User: The target is a rhodanese-like domain-containing protein from Saprospirales, and the binder is a nanobody.

Target sequence: MANKAEQCPVSRWQLLKGLLNNLSPEAFRQVIATQPGITVIDVRTAEEFAANHIDGAINIDYLALDFLDCIEKLDPQRTYLVYCRSGRRSVRAATLMRNGGFKAVYHLDGGYANWDGEIPLSS

Starting nanobody: QVQLQESGGGLVQAGGSLRLSCAASGTTLSNFVVGWYRQAPGKERELVAGINSSGYTFYADSVKSRFTISRDNAKNTVYLQMNSLKPEDTAVYYCAAVSERDLSKMYWGQGTQVTVSS

Where is the site?

Expert: It is mostly helical, with target Leu15, Leu16, Leu19 and Leu96 offering hydrophobic surface near Arg12, Arg92, Arg98 and Asn99. All structures and outcomes here are computed, not measured. Numbering is sequential along each chain, not by an antibody scheme.

User: The first trial makes binder edits Y56V and V98W. Tyr56 contacts target Leu19 and Arg98 and hydrogen-bonds to Asn21; Val98 meets target Arg12. True or false: the variant would outperform the start.

Expert: False, it is predicted to underperform badly. No reliable pose emerges; lost tyrosine contacts or tryptophan crowding could be responsible.

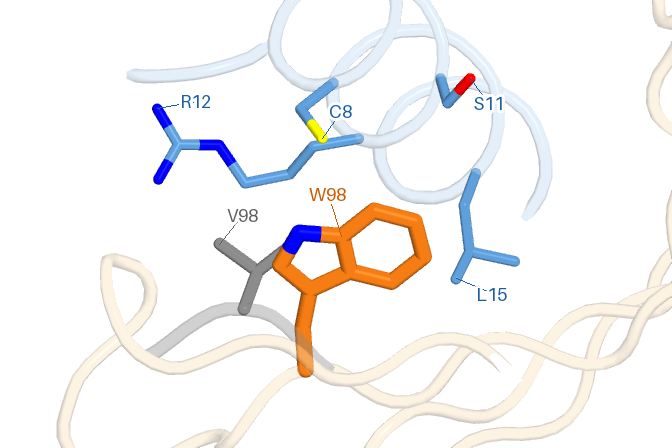
V98W beside target Ser11, Arg12 and Leu15, with the old side chain gray, the new orange and target residues blue. The close-ups each come from a single predicted structure, whose polar contacts are dashed; the text follows the consensus of the predictions, so the two can differ.

User: Next come N52S, T57S, F58Y and E100Q. Asn52 and, faintly, Thr57 touch target Leu19; Phe58 covers target Leu15, Gly18 and Leu19; Glu100's backbone hydrogen-bonds to target Asn99. Is this variant worse at binding?

Expert: No, the predictions are comparable, so the start stays. Both serines graze the target, Tyr58 loses target Leu15, and Gln100 meets target Asn99 without the hydrogen bond. These positions seem to tolerate conservative changes.

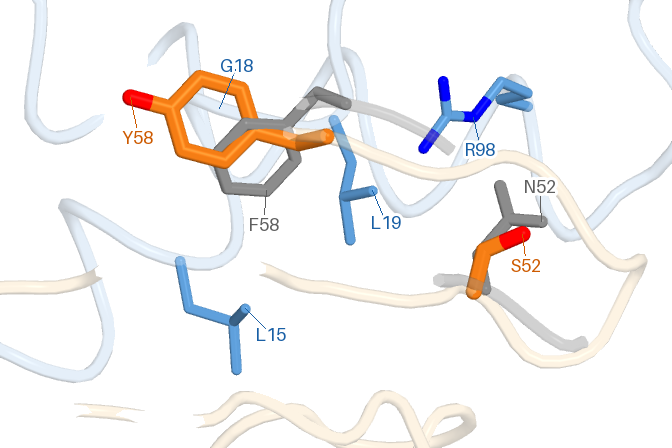
F58Y and N52S near target Leu15, Leu19 and Arg98.

User: Take I51F and N52Y in CDR2, where Ile51 grazes target Leu19 and Asn52 rests against it. Stronger or weaker?

Expert: Far weaker in the prediction, with no dependable pose. Two added rings may overfill this space.

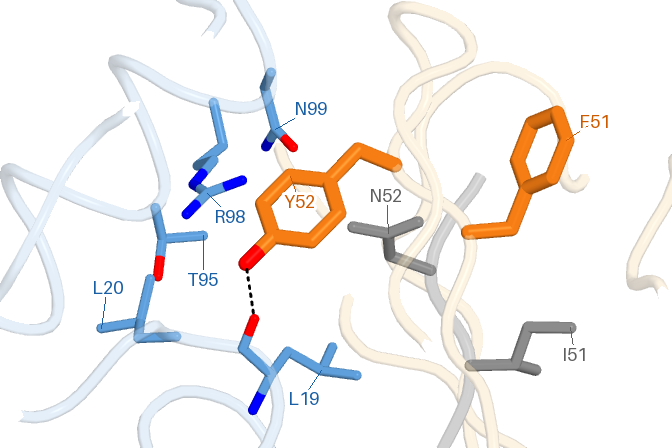
N52Y and I51F near target Leu19, Arg98 and Asn99.

User: Val33, Phe58 and, marginally, Gly50 meet target Leu15 and Leu19; Ser104 has a backbone hydrogen bond with target Arg12. Is the binder worse after V33Y, G50R, F58I and S104L?

Expert: Yes, it is predicted to bind far worse, and its placement is uncertain. Bulk and charge beside the leucines might interfere, but no edit is isolated.

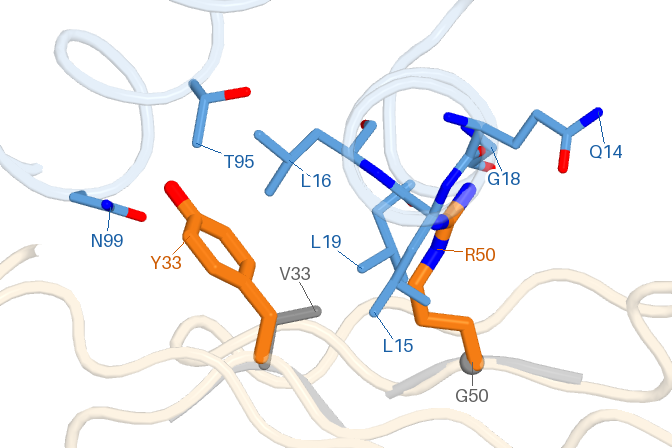
V33Y and G50R overlaid on the earlier pose, near target Leu15 and Leu19.

User: Which way does binding move with V33T, G35N, G50K and Y56H? Gly35 skims target Leu15, and the other three reach target Leu19.

Expert: Sharply downward, as modelled, without a settled pose. Added polarity may suit these leucines poorly.

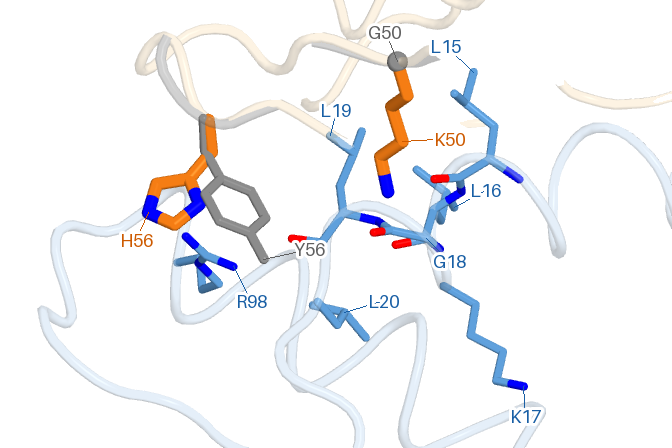
G50K and Y56H overlaid on the earlier pose, near target Leu15, Leu19 and Arg98.

User: Consider G35V, F58N, L103F and S104Y. Leu103, in CDR3, lies against target Leu16, Thr95 and Leu96; the others meet target Leu15 or Arg12. Claim: this variant and the start bind about equally.

Expert: False; predicted binding is far worse. With four edits and no trustworthy pose, the cause is unresolved.

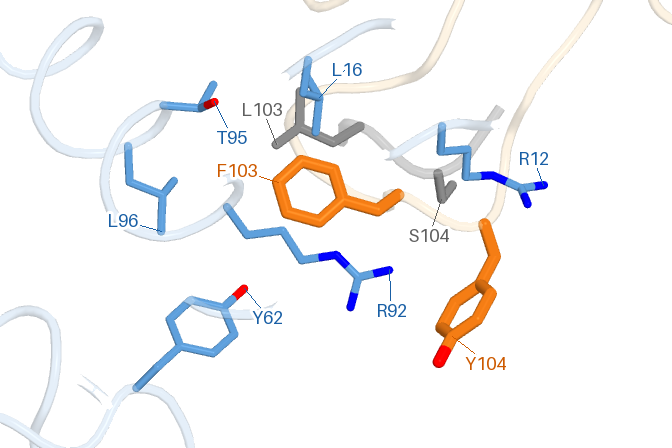
L103F and S104Y near target Arg12, Leu16 and Leu96.

User: Met106 touches target Ser11, Arg12 and Leu15. True or false: M106Y would outperform the best design so far.

Expert: False, it is expected to fall far short. No clear pose forms, perhaps because a rigid ring cannot fit where methionine bends.

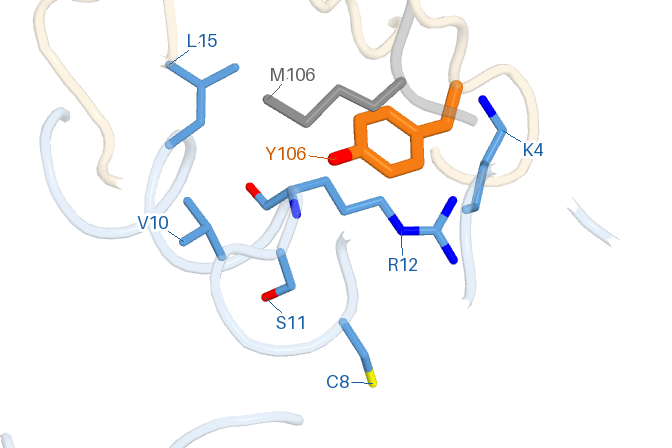
M106Y beside target Ser11, Arg12 and Leu15.

User: L103Q changes only the leucine against target Leu16, Thr95 and Leu96. Is it worse at binding?

Expert: Yes, worse by prediction, with an uncertain pose. Glutamine is similar in size but polar, suggesting that hydrophobicity matters here.

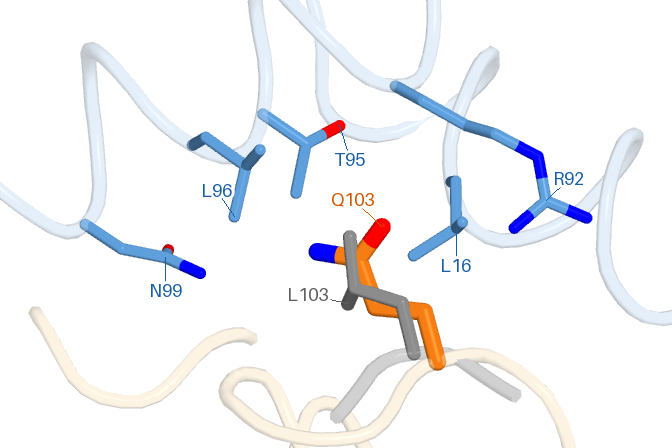
L103Q overlaid on the earlier pose, near target Leu16, Thr95 and Leu96.

User: And L103Y, at that same contact: stronger or weaker?

Expert: Much weaker, as computed, and not reliably placed. Tyrosine's ring and hydroxyl probably fit this patch poorly.

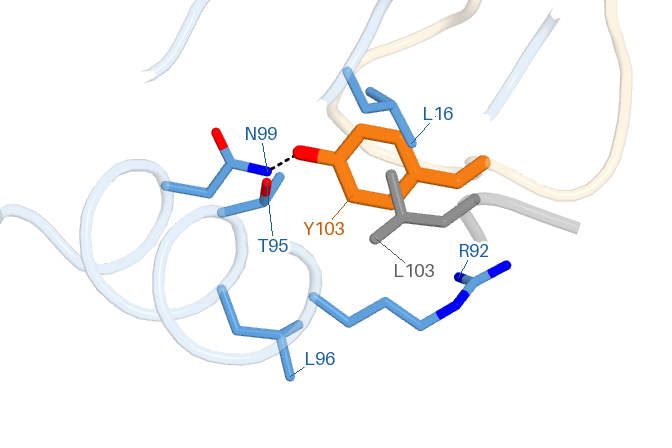
L103Y near target Leu16, Thr95 and Leu96.

User: Is the binder worse after G35V and L103R, replacing residues beside target Leu15 and Leu16 respectively?

Expert: Yes, predicted binding is far worse, with no convincing pose. Target Arg12 and Arg92 might repel the arginine, or valine might lack room.

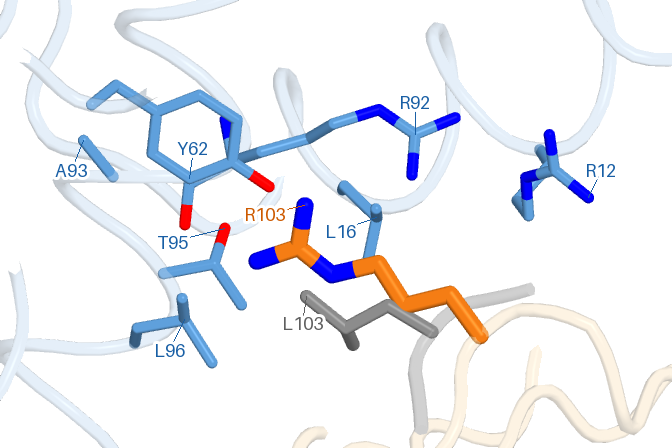
L103R overlaid on the earlier pose, near target Arg12, Leu16 and Arg92.

User: Val33, in CDR1, sits against target Leu15 and Leu19. Which direction does binding move with V33I?

Expert: Upward in the prediction, making this the best design so far. Ile33 touches the same leucines, and its extra carbon plausibly fills the space more snugly.

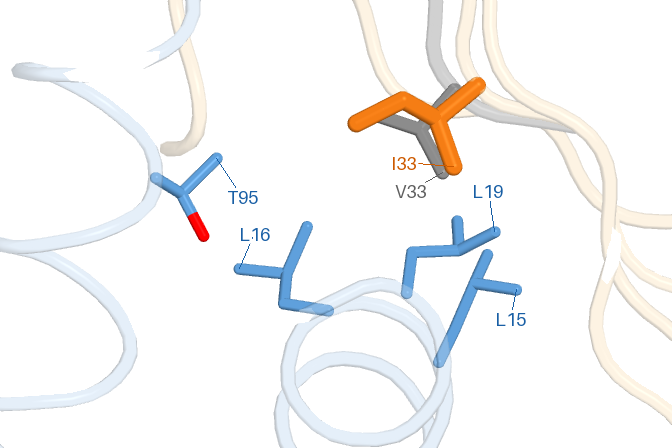
V33I beside target Leu15, Leu16 and Leu19.

User: Val34 brushes target Leu15, and Val98 contacts target Arg12. Claim: adding V34L and V98E leaves binding about equal.

Expert: False; modelled binding is far worse, so both are dropped. Glutamate near arginine looks attractive, but no reliable pose shows a pairing or explains the loss.

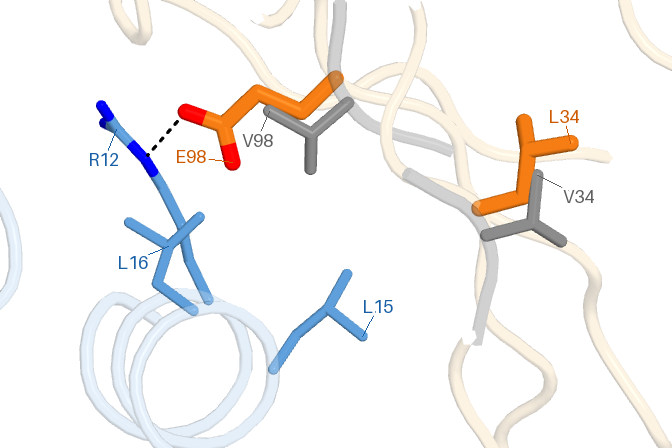
V98E and V34L near target Arg12 and Leu15.

User: Now N52D, S54V, Y56K and E100L. In the V33I design, Asn52 grazes target Leu19 and Arg98, Ser54 has no steady contact, Tyr56 meets target Leu19, and Glu100 meets target Asn99. True or false: the variant would outperform that design.

Expert: True, it is predicted to, and all four carry forward. Asp52 forms a salt bridge with target Arg98. Lys56 hydrogen-bonds to target Asn21 and the Leu19 backbone, despite lying near that positive arginine. Leu100 and, lightly, Val54 touch target Asn99, which gains hydrogen bonds from binder Ser53. Target Leu16 trades binder Leu103 for Ile33. The new polar network may explain the gain, though no single edit can be credited.

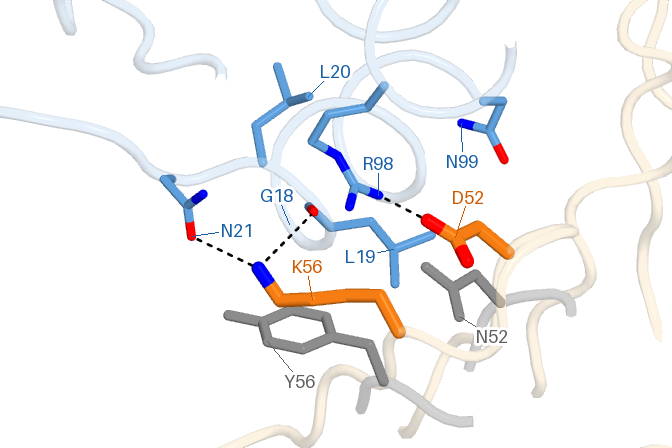
Y56K and N52D near target Leu19, Asn21 and Arg98.

User: Phe58 now covers target Gly18 and Leu19, while Ser104 just reaches target Arg12. Is the variant with F58L and S104D worse at binding?

Expert: No, it is predicted to be better and becomes the best design so far. Leu58 keeps those contacts, and Asp104 forms salt bridges with target Arg12 and Arg92. Charge pairing is a likely reason, but the edits are not separated.

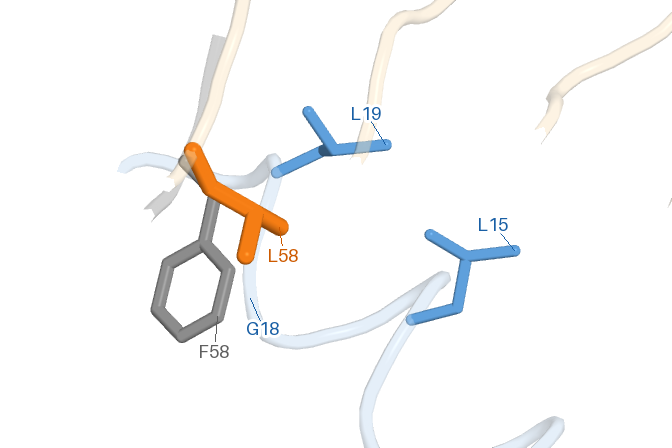
F58L beside target Leu15, Gly18 and Leu19.

User: D52G and D104R replace the aspartates paired with target Arg98, Arg12 and Arg92. Stronger or weaker?

Expert: Weaker, as modelled, so the aspartates stay. Gly52 hardly reaches the target, and Arg104 makes a backbone hydrogen bond with target Arg12. Losing the salt bridges probably hurts.

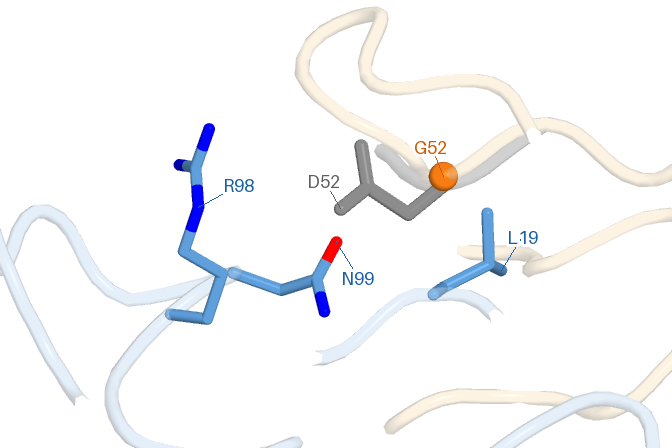
D52G near target Leu19, Arg98 and Asn99.

User: Leu58 meets target Gly18 and Leu19. Leu103 rests on target Arg92, Thr95 and Leu96, with a backbone hydrogen bond to Arg12. Is the binder worse after L58Y and L103K?

Expert: Yes, far worse in the prediction. Tyr58 preserves its contacts, but Lys103 only grazes target Arg12. Binder Leu100 takes up target Thr95 and Leu96, while binder Asp104 loses its salt bridge to target Arg12. Lysine seems the likelier cause, since Tyr58 was tolerated in an earlier combination.

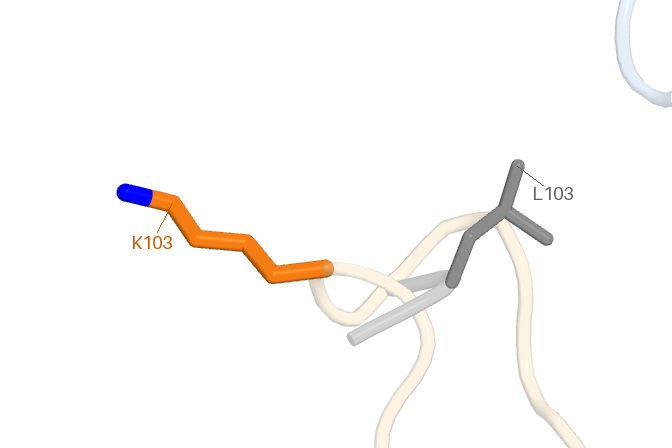
L103K, with the old binder overlaid on the new pose.

User: Which direction does binding move with L103F alone, replacing that same leucine?

Expert: Downward, by prediction. Phe103 keeps leucine's contacts and adds target Leu16, so contacts alone do not explain the drop. A flat ring may fit less comfortably.

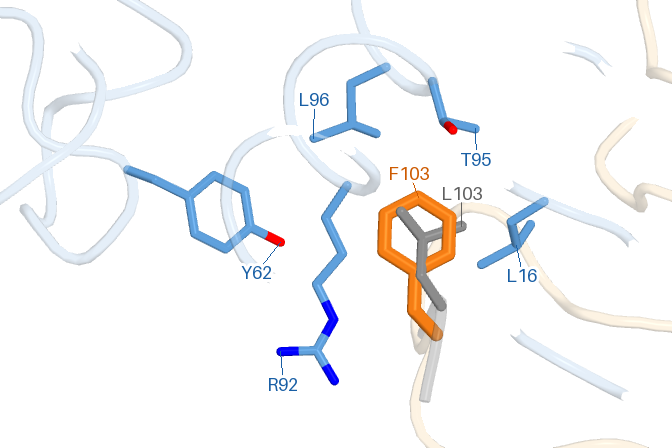
L103F near target Leu16, Arg92, Thr95 and Leu96.

User: Which design is best overall?

Expert: The one carrying V33I, N52D, S54V, Y56K, F58L, E100L and S104D. It is predicted to bind far better than the start, with a confidently modelled interface.

Final sequence: QVQLQESGGGLVQAGGSLRLSCAASGTTLSNFIVGWYRQAPGKERELVAGIDSVGKTLYADSVKSRFTISRDNAKNTVYLQMNSLKPEDTAVYYCAAVSLRDLDKMYWGQGTQVTVSS

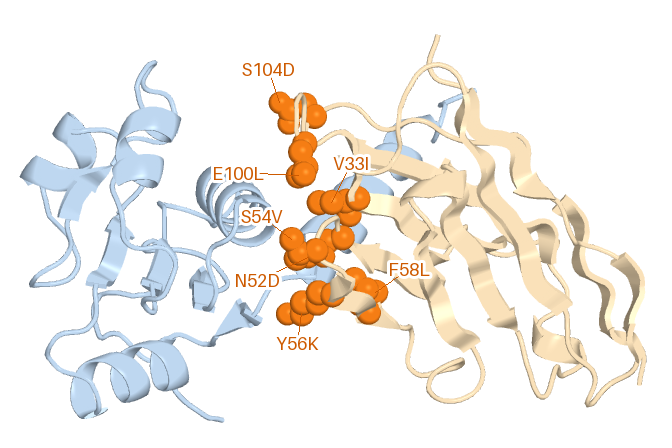
The final complex, with the target pale blue, the binder pale orange and side chains that differ from the start as orange spheres.

User: What does this target want from a binder?

Expert: The predictions favor medium-sized aliphatic side chains against its leucines: binder Ile33 on target Leu15 and Leu16, Leu58 on target Leu19, and Leu103 on target Thr95 and Leu96. Binder Val98 and Met106 stay against target Arg12, while the unedited framework residues Tyr37, Leu47 and Trp108 cover target Ser11, Gln14 and Leu15.

Around that core, they favor aspartates at binder positions 52 and 104 facing the arginines, plus hydrogen bonds from binder Ser53 and Lys56, although this evidence comes from combined edits.

They disfavor aromatic or polar replacements for binder Leu103, and tyrosine at 106. Less certainly, because other edits came along, they argue against positive charge at binder positions 50, 103 and 104, enlarging Gly35, and putting tryptophan or glutamate at 98.